# Minibinder variants against a GIY-YIG domain-containing protein

The target was a GIY-YIG domain-containing protein from Bacteroidaceae.

Target sequence: MEFYNCRLSVQYYQWVNINKAMKRELMFIKDFRPVYGYDKQIDNLEDDDLTDLPSKPGVYIIVSFKTKFIYPIGQSKVIYIGKTDNIQRRLKEHQRNLINAINDRFNECWHLDRYNYMRYHGAKVYYYTCRGYQESKDLESSIIESFYDRYGSIPVANGARSFRCVKD

Starting binder: MSESKEKKATAEELKEILREAGDLTIHSRRDELVLVVTDKKGNRERYVVPKSDKALMFVVFEAIQKLAAKGKLRIIDE

Predicted structure:
């Protein structure tokens, strides 16, 4: 399945109230912590020392410092949800790319928008370790689906050229 | 003396307005957004988007995706 027109076929969720939308970010992140071994947050991806991160498969959620991006339903600081076979390696790659973007060392490229969100809005990271890469794929899908259900779209950086509906 | 009255736009009108925007500040209130749109000449206009209007909220979301990656977006929660 490639995609369908998520702008037109996304079910528009009724917006019940602003307080509920503002609480979804915290509840979303906490829903996965007790089950998937959320160990630590990285307070500032640009600056923090990553040498003690696990070299294990997992999923990570990148979150702005303050900007609550406006979604079709509600608002969220979540920028990106990703998976990897090695959390330490992948987050170090993101850190290097973010530093390069901040220093204007990227040409316009296919990943630049991802790091520009982090450049302009900050990057805090929550991560969840998994026992294997297959579990990280399944967990990422579950987290993206839950995010879509709550906010009406995938995170802003996951579809930098376009977004996709995770329910299909 | 704010003569920049809060205007309303159709989804198609707002899409074009935001496509031409140089800078966007969004005041997020309980039931609505107030979009402060600055064009490339520095002219500012204010648009009201009810949060219950799904078509308009979708247009705003698309603009956020583009403008946030260019450093041209501010969101102020009120």
């Amino acid at each position: 399945m490639e995609f369908y027109n998520c702008r037109l076929s996304v079910q528009y969720y009724q917006w019940v109230n602003i307080n509920k939308a503002m609480k979804r970010e915290l509840m979303f992140i906490k829903d996965f912590r007790p089950v998937y071994g959320y160990d630590k947050q990285i307070d500032n991806l640009e600056d923090d020392d990553l040498t003690d991160l696990p070299s294990k498969p997992g999923v990570y959620i990148i979150v702005s410092f303050k900007t609550k991006f406006i979604y079709p339903i509600g608002q969220s600081k979540v920028i990106y949800i990703g998976k990897t076979d090695n959390i330490q390696r992948r987050l170090k790659e993101h850190q290097r790319n973010l530093i390069n973007a901040i220093n204007d060392r990227f040409n316009e490229c296919w990943h630049l928008d991802r790091y520009n969100y982090m450049r302009y809005h900050g990057a805090k990271v929550y991560y969840y370790t998994c026992r294997g890469y297959q579990e990280s794929k399944d967990l990422e899908s579950s987290i993206i689906e839950s995010f879509y259900d709550r906010y009406g779209s995938i995170p802003v950086a996951n579809g930098a050229r376009s977004f996709r509906c995770v329910k299909d | 003396m704010s003569e920049s009255k809060e205007k309303k736009a159709t989804a198609e009108e707002l899409k074009e307005i935001l496509r031409e925007a140089g800078d966007l500040t969004i005041h997020s209130r309980r039931d609505e957004l107030v979009l402060v749109v600055t064009d490339k000449k520095g002219n500012r206009e204010r648009y009201v988007v009810p949060k219950s209007d799904k078509a308009l909220m979708f247009v705003v979301f698309e603009a956020i995706q583009k403008l946030a990656a260019k450093g041209k977006l501010r969101i102020i929660d009120e």

All structures and outcomes described here were predicted by computation, and none was measured.

## Step 1: Ala69Phe

Binder Ala69, in helix 2, lay against target Asp113 and Tyr117, with a backbone hydrogen bond to Asn116. With phenylalanine, computed binding went down. The new residue touched Asp113 and Asn116 without that bond, and binder Phe61 and Gln65 left target Val156, suggesting that the ring displaced the helix.

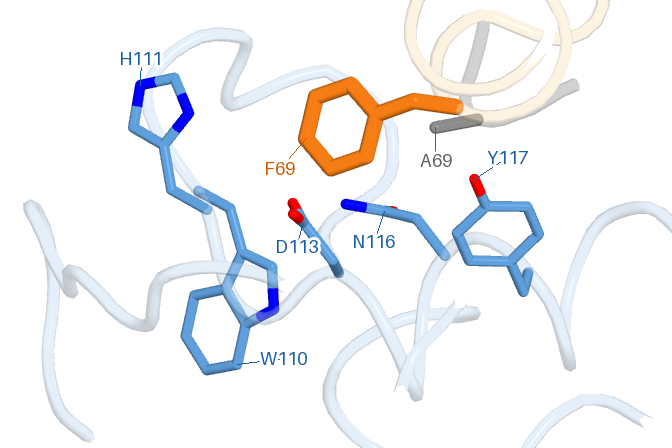
Ala69Phe, old side chain gray and new orange, with target residues including Asp113, Asn116 and Tyr117 in blue. These views use one predicted model apiece and draw its polar contacts as dashes; the discussion ignores those that don't recur across predictions.

## Step 2: Lys51Ile

Lys51, in a binder loop, only grazed target Gln75. The isoleucine variant scored far below the template, still the starting design. It had no reliable pose, which so faint a contact does not explain.

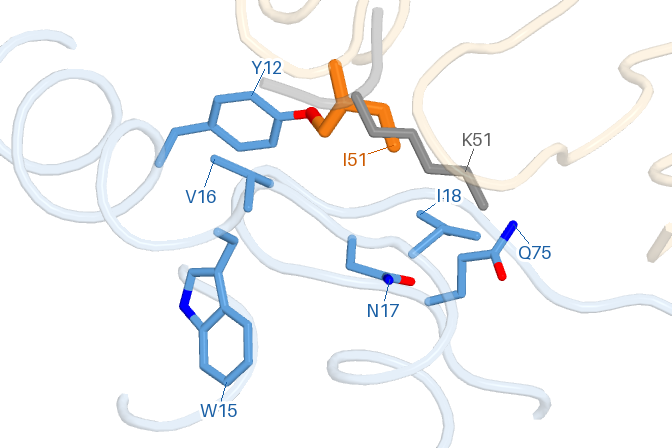
Lys51Ile with target Trp15, Asn17 and Gln75.

## Step 3: Ala68Met

Binder Ala68, in helix 2, nestled among target Phe69, Tyr117 and His121, its backbone hydrogen-bonded to the histidine. Methionine was expected to make a much weaker binder. No dependable placement emerged, probably because the long side chain did not fit among those rings.

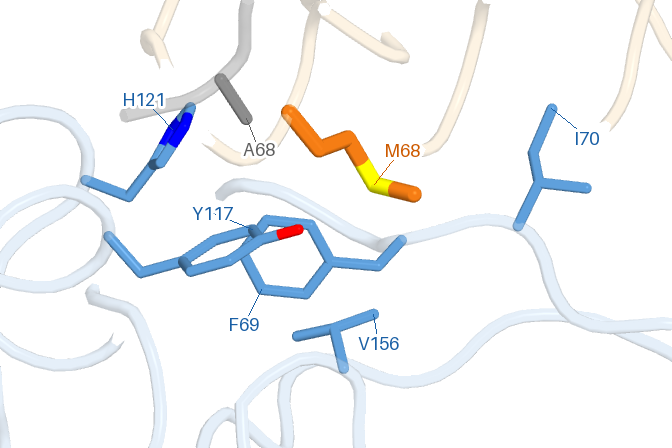
Ala68Met with target Phe69, Tyr117 and His121.

## Step 4: Phe58Arg and Ile75Ala

Binder Phe58, in helix 2, brushed target Pro72, while Ile75, in strand 4, rested on target Phe69 and Ile70. Computed binding fell sharply. The pose became uncertain; both changes removed hydrophobic surface, and either could have been responsible.

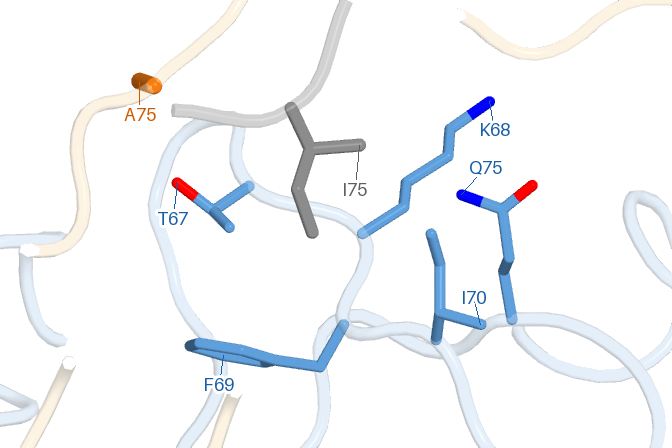
Ile75Ala overlaid on the earlier pose, with target Phe69 and Ile70.

## Step 5: Phe61Ala

In binder helix 2, Phe61 covered target Tyr71, Pro72, Ser153 and Val156. Alanine scored below the template. The binder shifted, bringing Ala61 against target Tyr148 and Phe163 and losing some packing on target His121 and Phe69. The ring apparently helped hold this template in place.

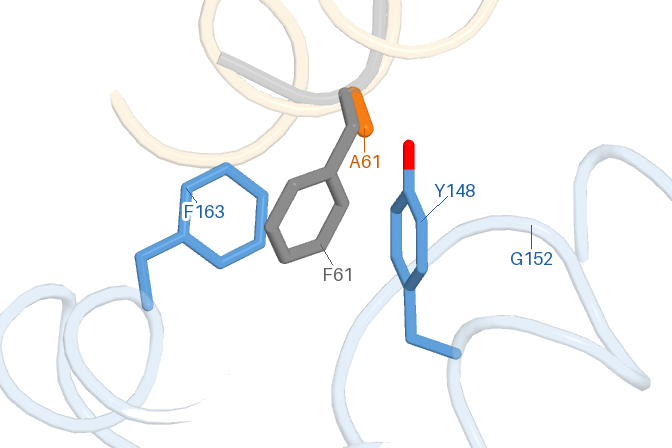
Phe61Ala, the old binder overlaid on the new pose, with target Tyr148 and Phe163.

## Step 6: Ile75Val

Binder Ile75, against target Phe69 and Ile70, was shortened by one carbon. Computed binding went up, and this variant became the template. Val75 met target Thr67, and binder Val60 gained target Ile70, although Phe61 lost target Val156. The smaller branched side chain may have let its neighbours settle better.

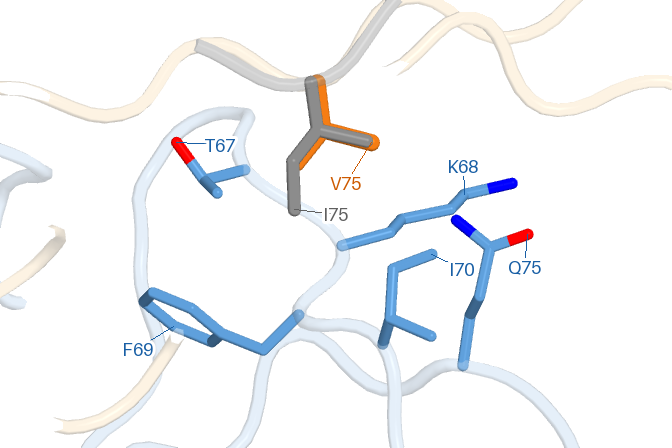
Ile75Val with target Thr67, Phe69 and Ile70.

## Step 7: Phe61Glu and Ala69Leu

Binder Phe61 contacted target Tyr71, Pro72 and Ser153, and binder Ala69 met target Asp113, Asn116 and Tyr117. The pair of changes scored far below the template and left no trustworthy pose. A charge on a largely nonpolar patch, crowding at position 69, or both could account for that.

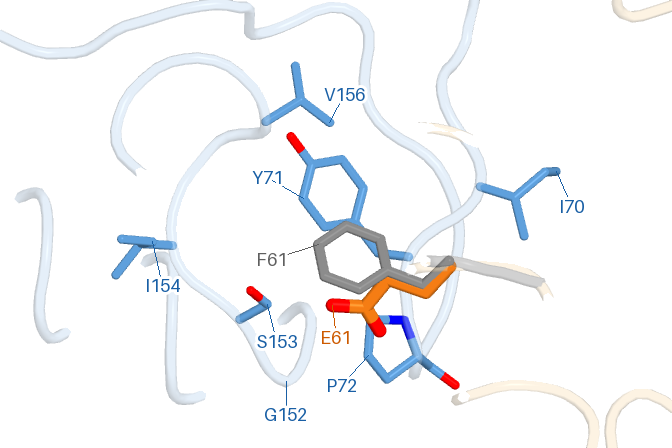
Phe61Glu overlaid on the earlier pose, with target Tyr71, Pro72 and Ser153.

## Step 8: Ala69Leu and Leu73Asn

Binder Ala69 sat against target Asp113 and Tyr117, while Leu73, in strand 4, skimmed target Phe69 and His121. The variant was expected to be a far weaker binder and could not be placed reliably. Bulk at position 69 was again a suspect, though the polar Asn73 may have contributed.

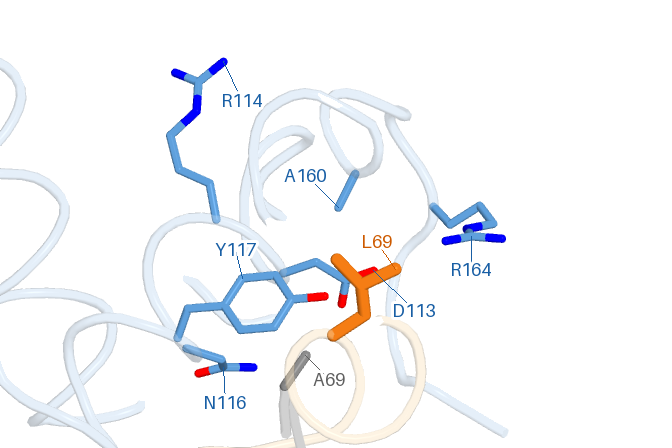
Ala69Leu overlaid on the earlier pose, with target Asp113, Asn116 and Tyr117.

## Step 9: Val60Leu and Ala68Gly

In binder helix 2, Val60 touched target Ile70, and Ala68 fitted among target Phe69, Tyr117 and His121. Computed binding went down. Leu60 made no lasting contact, and Gly68 kept only the backbone hydrogen bond to His121. Either loss of packing could have mattered, as could glycine's tendency to loosen helices.

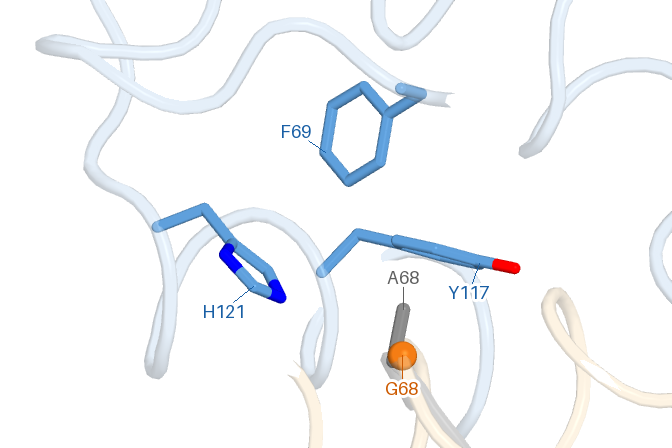
Ala68Gly with target Phe69, Tyr117 and His121.

## Step 10: Val60Tyr

Binder Val60, on target Ile70, was now changed alone. Tyrosine scored far below the template. It lay against Ile70 and hydrogen-bonded to its backbone, and other contacts formed too, but binder Ile26 and Ile64 lost Ile70 and Ala68 lost target Phe69. The large ring probably displaced packing that mattered more.

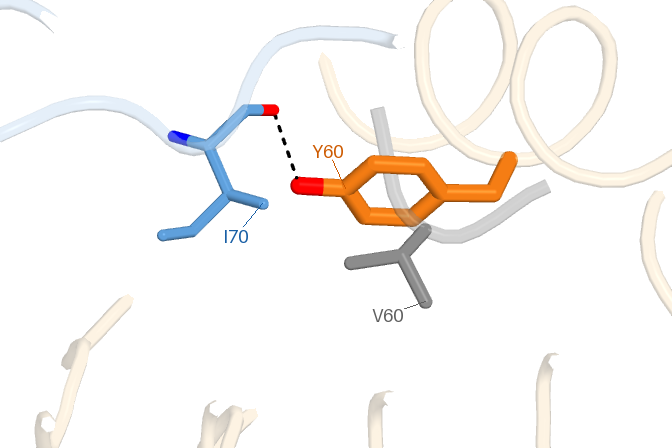
Val60Tyr with target Ile70.

## Step 11: Arg30Lys and Ile64Gln

Arg30, in a binder loop, had no persistent target contact; Ile64, in helix 2, leaned on target Ile70. The variant was expected to be a stronger binder, and both changes joined Val75 in the template.

Lys30 also made no lasting contact. Gln64 lay along target Phe69 and Ile70 and hydrogen-bonded to the Ile70 backbone, while binder Ala69 lost target Tyr117. Glutamine can pack with its methylenes while its amide satisfies an exposed backbone group, making it the likelier contributor, though neither change was tried alone.

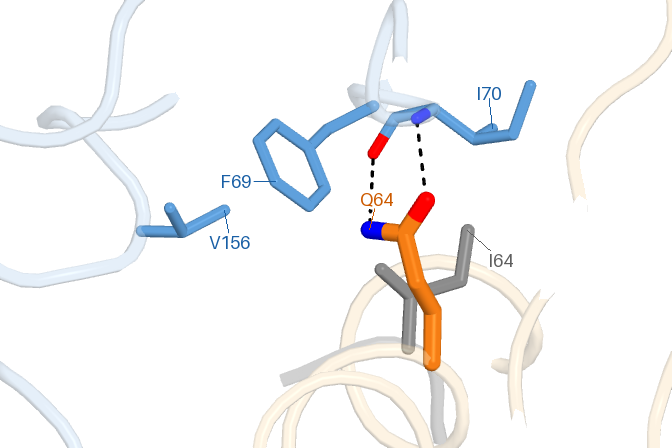
Ile64Gln with target Phe69, Ile70 and Val156.

## Step 12: Phe61Ala and Lys70Tyr

Binder Phe61 covered target Tyr71, Pro72 and Ser153, and Lys70, in the same helix, grazed target Tyr120. Computed binding was essentially unchanged, and the template was kept. Ala61 still reached Tyr71 and Pro72, Tyr70 only brushed Tyr120, and binder Phe58 lost Pro72. Perhaps Gln64 made the ring less necessary, or Tyr70 compensated; the contacts did not settle it.

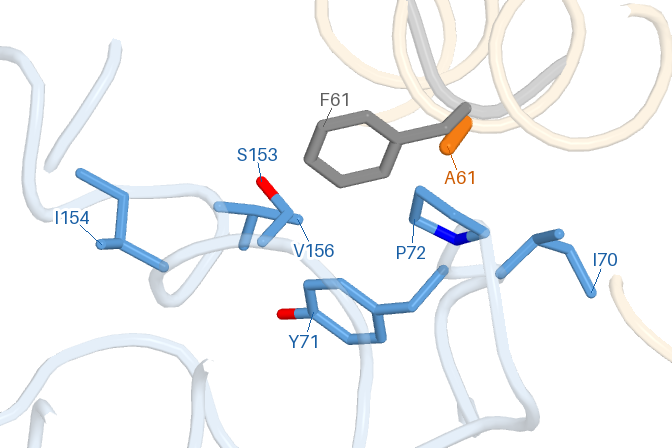
Phe61Ala with target Tyr71, Pro72 and Ser153.

## Step 13: Phe58Tyr and Gly71Pro

In this template binder Phe58 rested on target Pro72, and the loop residue Gly71 just reached target Tyr120. Computed binding dropped steeply. Tyr58 kept Pro72 and Pro71 pressed against Tyr120, but binder Ala69 lost target Asp113 and Asn116, and Leu73 lost target Phe69. A rigid proline may have distorted the turn after helix 2, although the added hydroxyl could not be excluded.

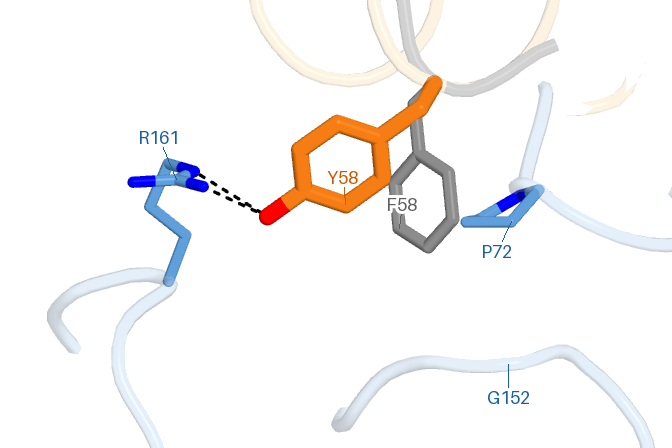
Phe58Tyr with target Pro72, Gly152 and Arg161.

## Step 14: Leu33Ile and Lys70His

Leu33, in binder strand 2, contacted target Ile70, while binder Lys70 skimmed target Tyr120. The variant scored level with the template and was not carried forward. Ile33 scarcely reached Ile70, and His70 brushed target Tyr120 and Phe163. Both positions seemed to allow some variation.

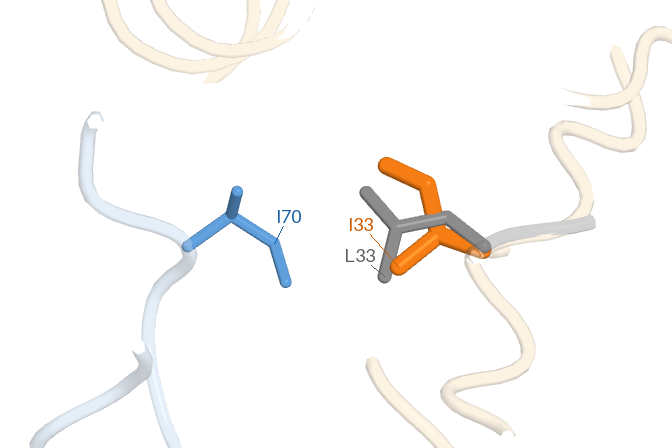
Leu33Ile with target Ile70.

## Step 15: Ala68Tyr

Binder Ala68 sat against target Tyr117, its backbone bonded to His121. Tyrosine was expected to give a much weaker binder. It touched target Phe69, Tyr117 and His121, but the backbone hydrogen bonds from binder positions 68 and 65 disappeared, and Gln64 and Leu73 lost target Phe69. As with methionine, bulk probably kept the helix from seating closely.

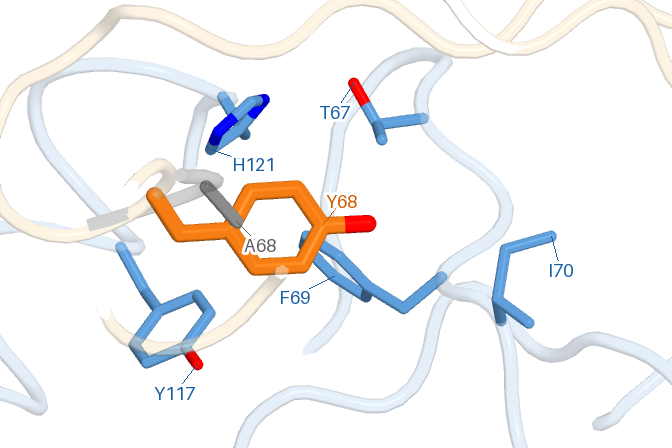
Ala68Tyr with target Phe69, Tyr117 and His121.

## Step 16: Leu33Lys

Binder Leu33 formed part of the hydrophobic cover over target Ile70. Lysine scored below the template. It hydrogen-bonded to target Gln75 instead, and binder Met57, Gln64 and Ala69 each lost a contact. The new polar bond apparently did not repay the lost packing.

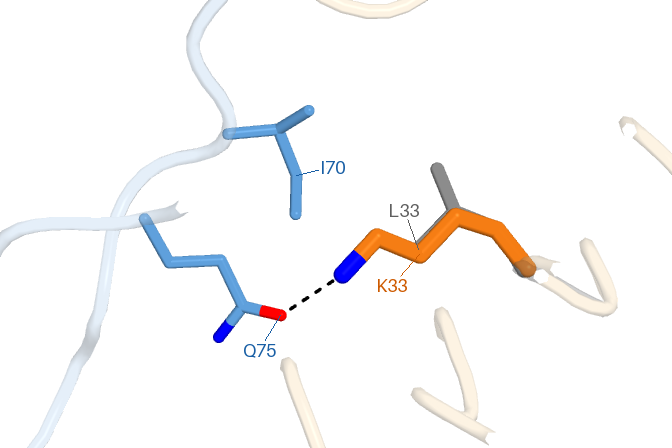
Leu33Lys with target Ile70 and Gln75.

## Step 17: Met57Gln and Phe61Ala

In binder helix 2, Met57 touched target Pro72, and Phe61 covered target Tyr71, Pro72 and Ser153. Computed binding went down. Gln57 kept Pro72 and Ala61 met target Ile70, Tyr71 and Pro72, but binder Ala69 came away from target Asp113 and Asn116. Reducing two hydrophobic side chains' cover of the proline may have tilted the helix.

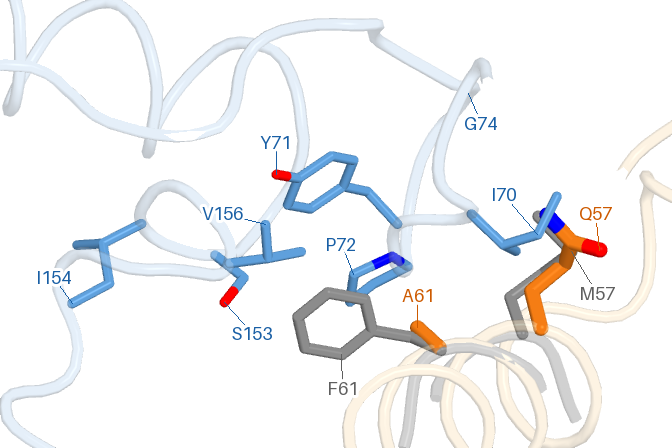
Phe61Ala and Met57Gln with target Ile70, Tyr71 and Pro72.

## What this target wants from a binder

The best design of the series came from step 11. It carried Arg30Lys, Ile64Gln and Ile75Val, had a confidently predicted interface, and was expected to be a much stronger binder than the start.

Final binder: MSESKEKKATAEELKEILREAGDLTIHSRKDELVLVVTDKKGNRERYVVPKSDKALMFVVFEAQQKLAAKGKLRVIDE

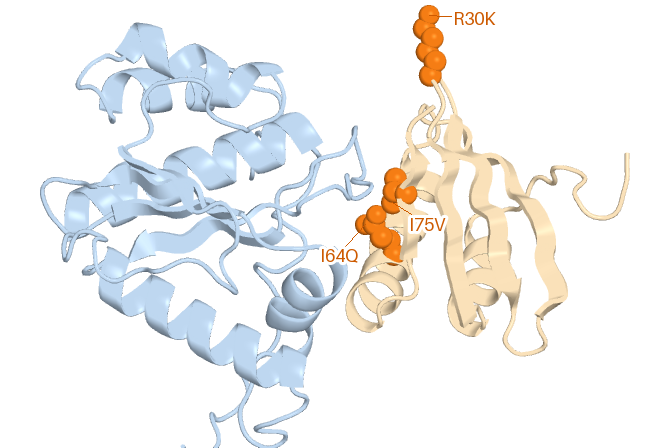
The final complex, target pale blue and binder pale orange, with side chains that differ from the start as orange spheres.

The predictions favored hydrophobic cover over the target loop from Phe69 to Pro72. Binder Ile26, Leu33 and Val60 surrounded target Ile70; Met57, Phe58 and Phe61 covered target Pro72; and Leu73 met target Phe69. Phenylalanine was the safest choice at binder position 61, although alanine was tolerated in one pairing, and valine was preferred to isoleucine at 75.

Polar contacts completed the favored interface. Binder Gln64 bonded to the target Ile70 backbone, Ser28 and Asp77 bonded to target Gln75, and Asp77 formed a salt bridge with target Lys68. Against the helical target surface, alanine did best at binder positions 68 and 69, probably because it let the backbone approach target Asn116, Tyr117 and His121.

The predictions argued against larger residues at those two positions, tyrosine at 60, lysine at 33 and, for unclear reasons, isoleucine at 51. Glu61, Gly68 and Pro71 were among the changes disfavored only in pairs, so their individual costs remained uncertain. Extra contacts did not improve computed binding when they came at the expense of close packing and backbone hydrogen bonds.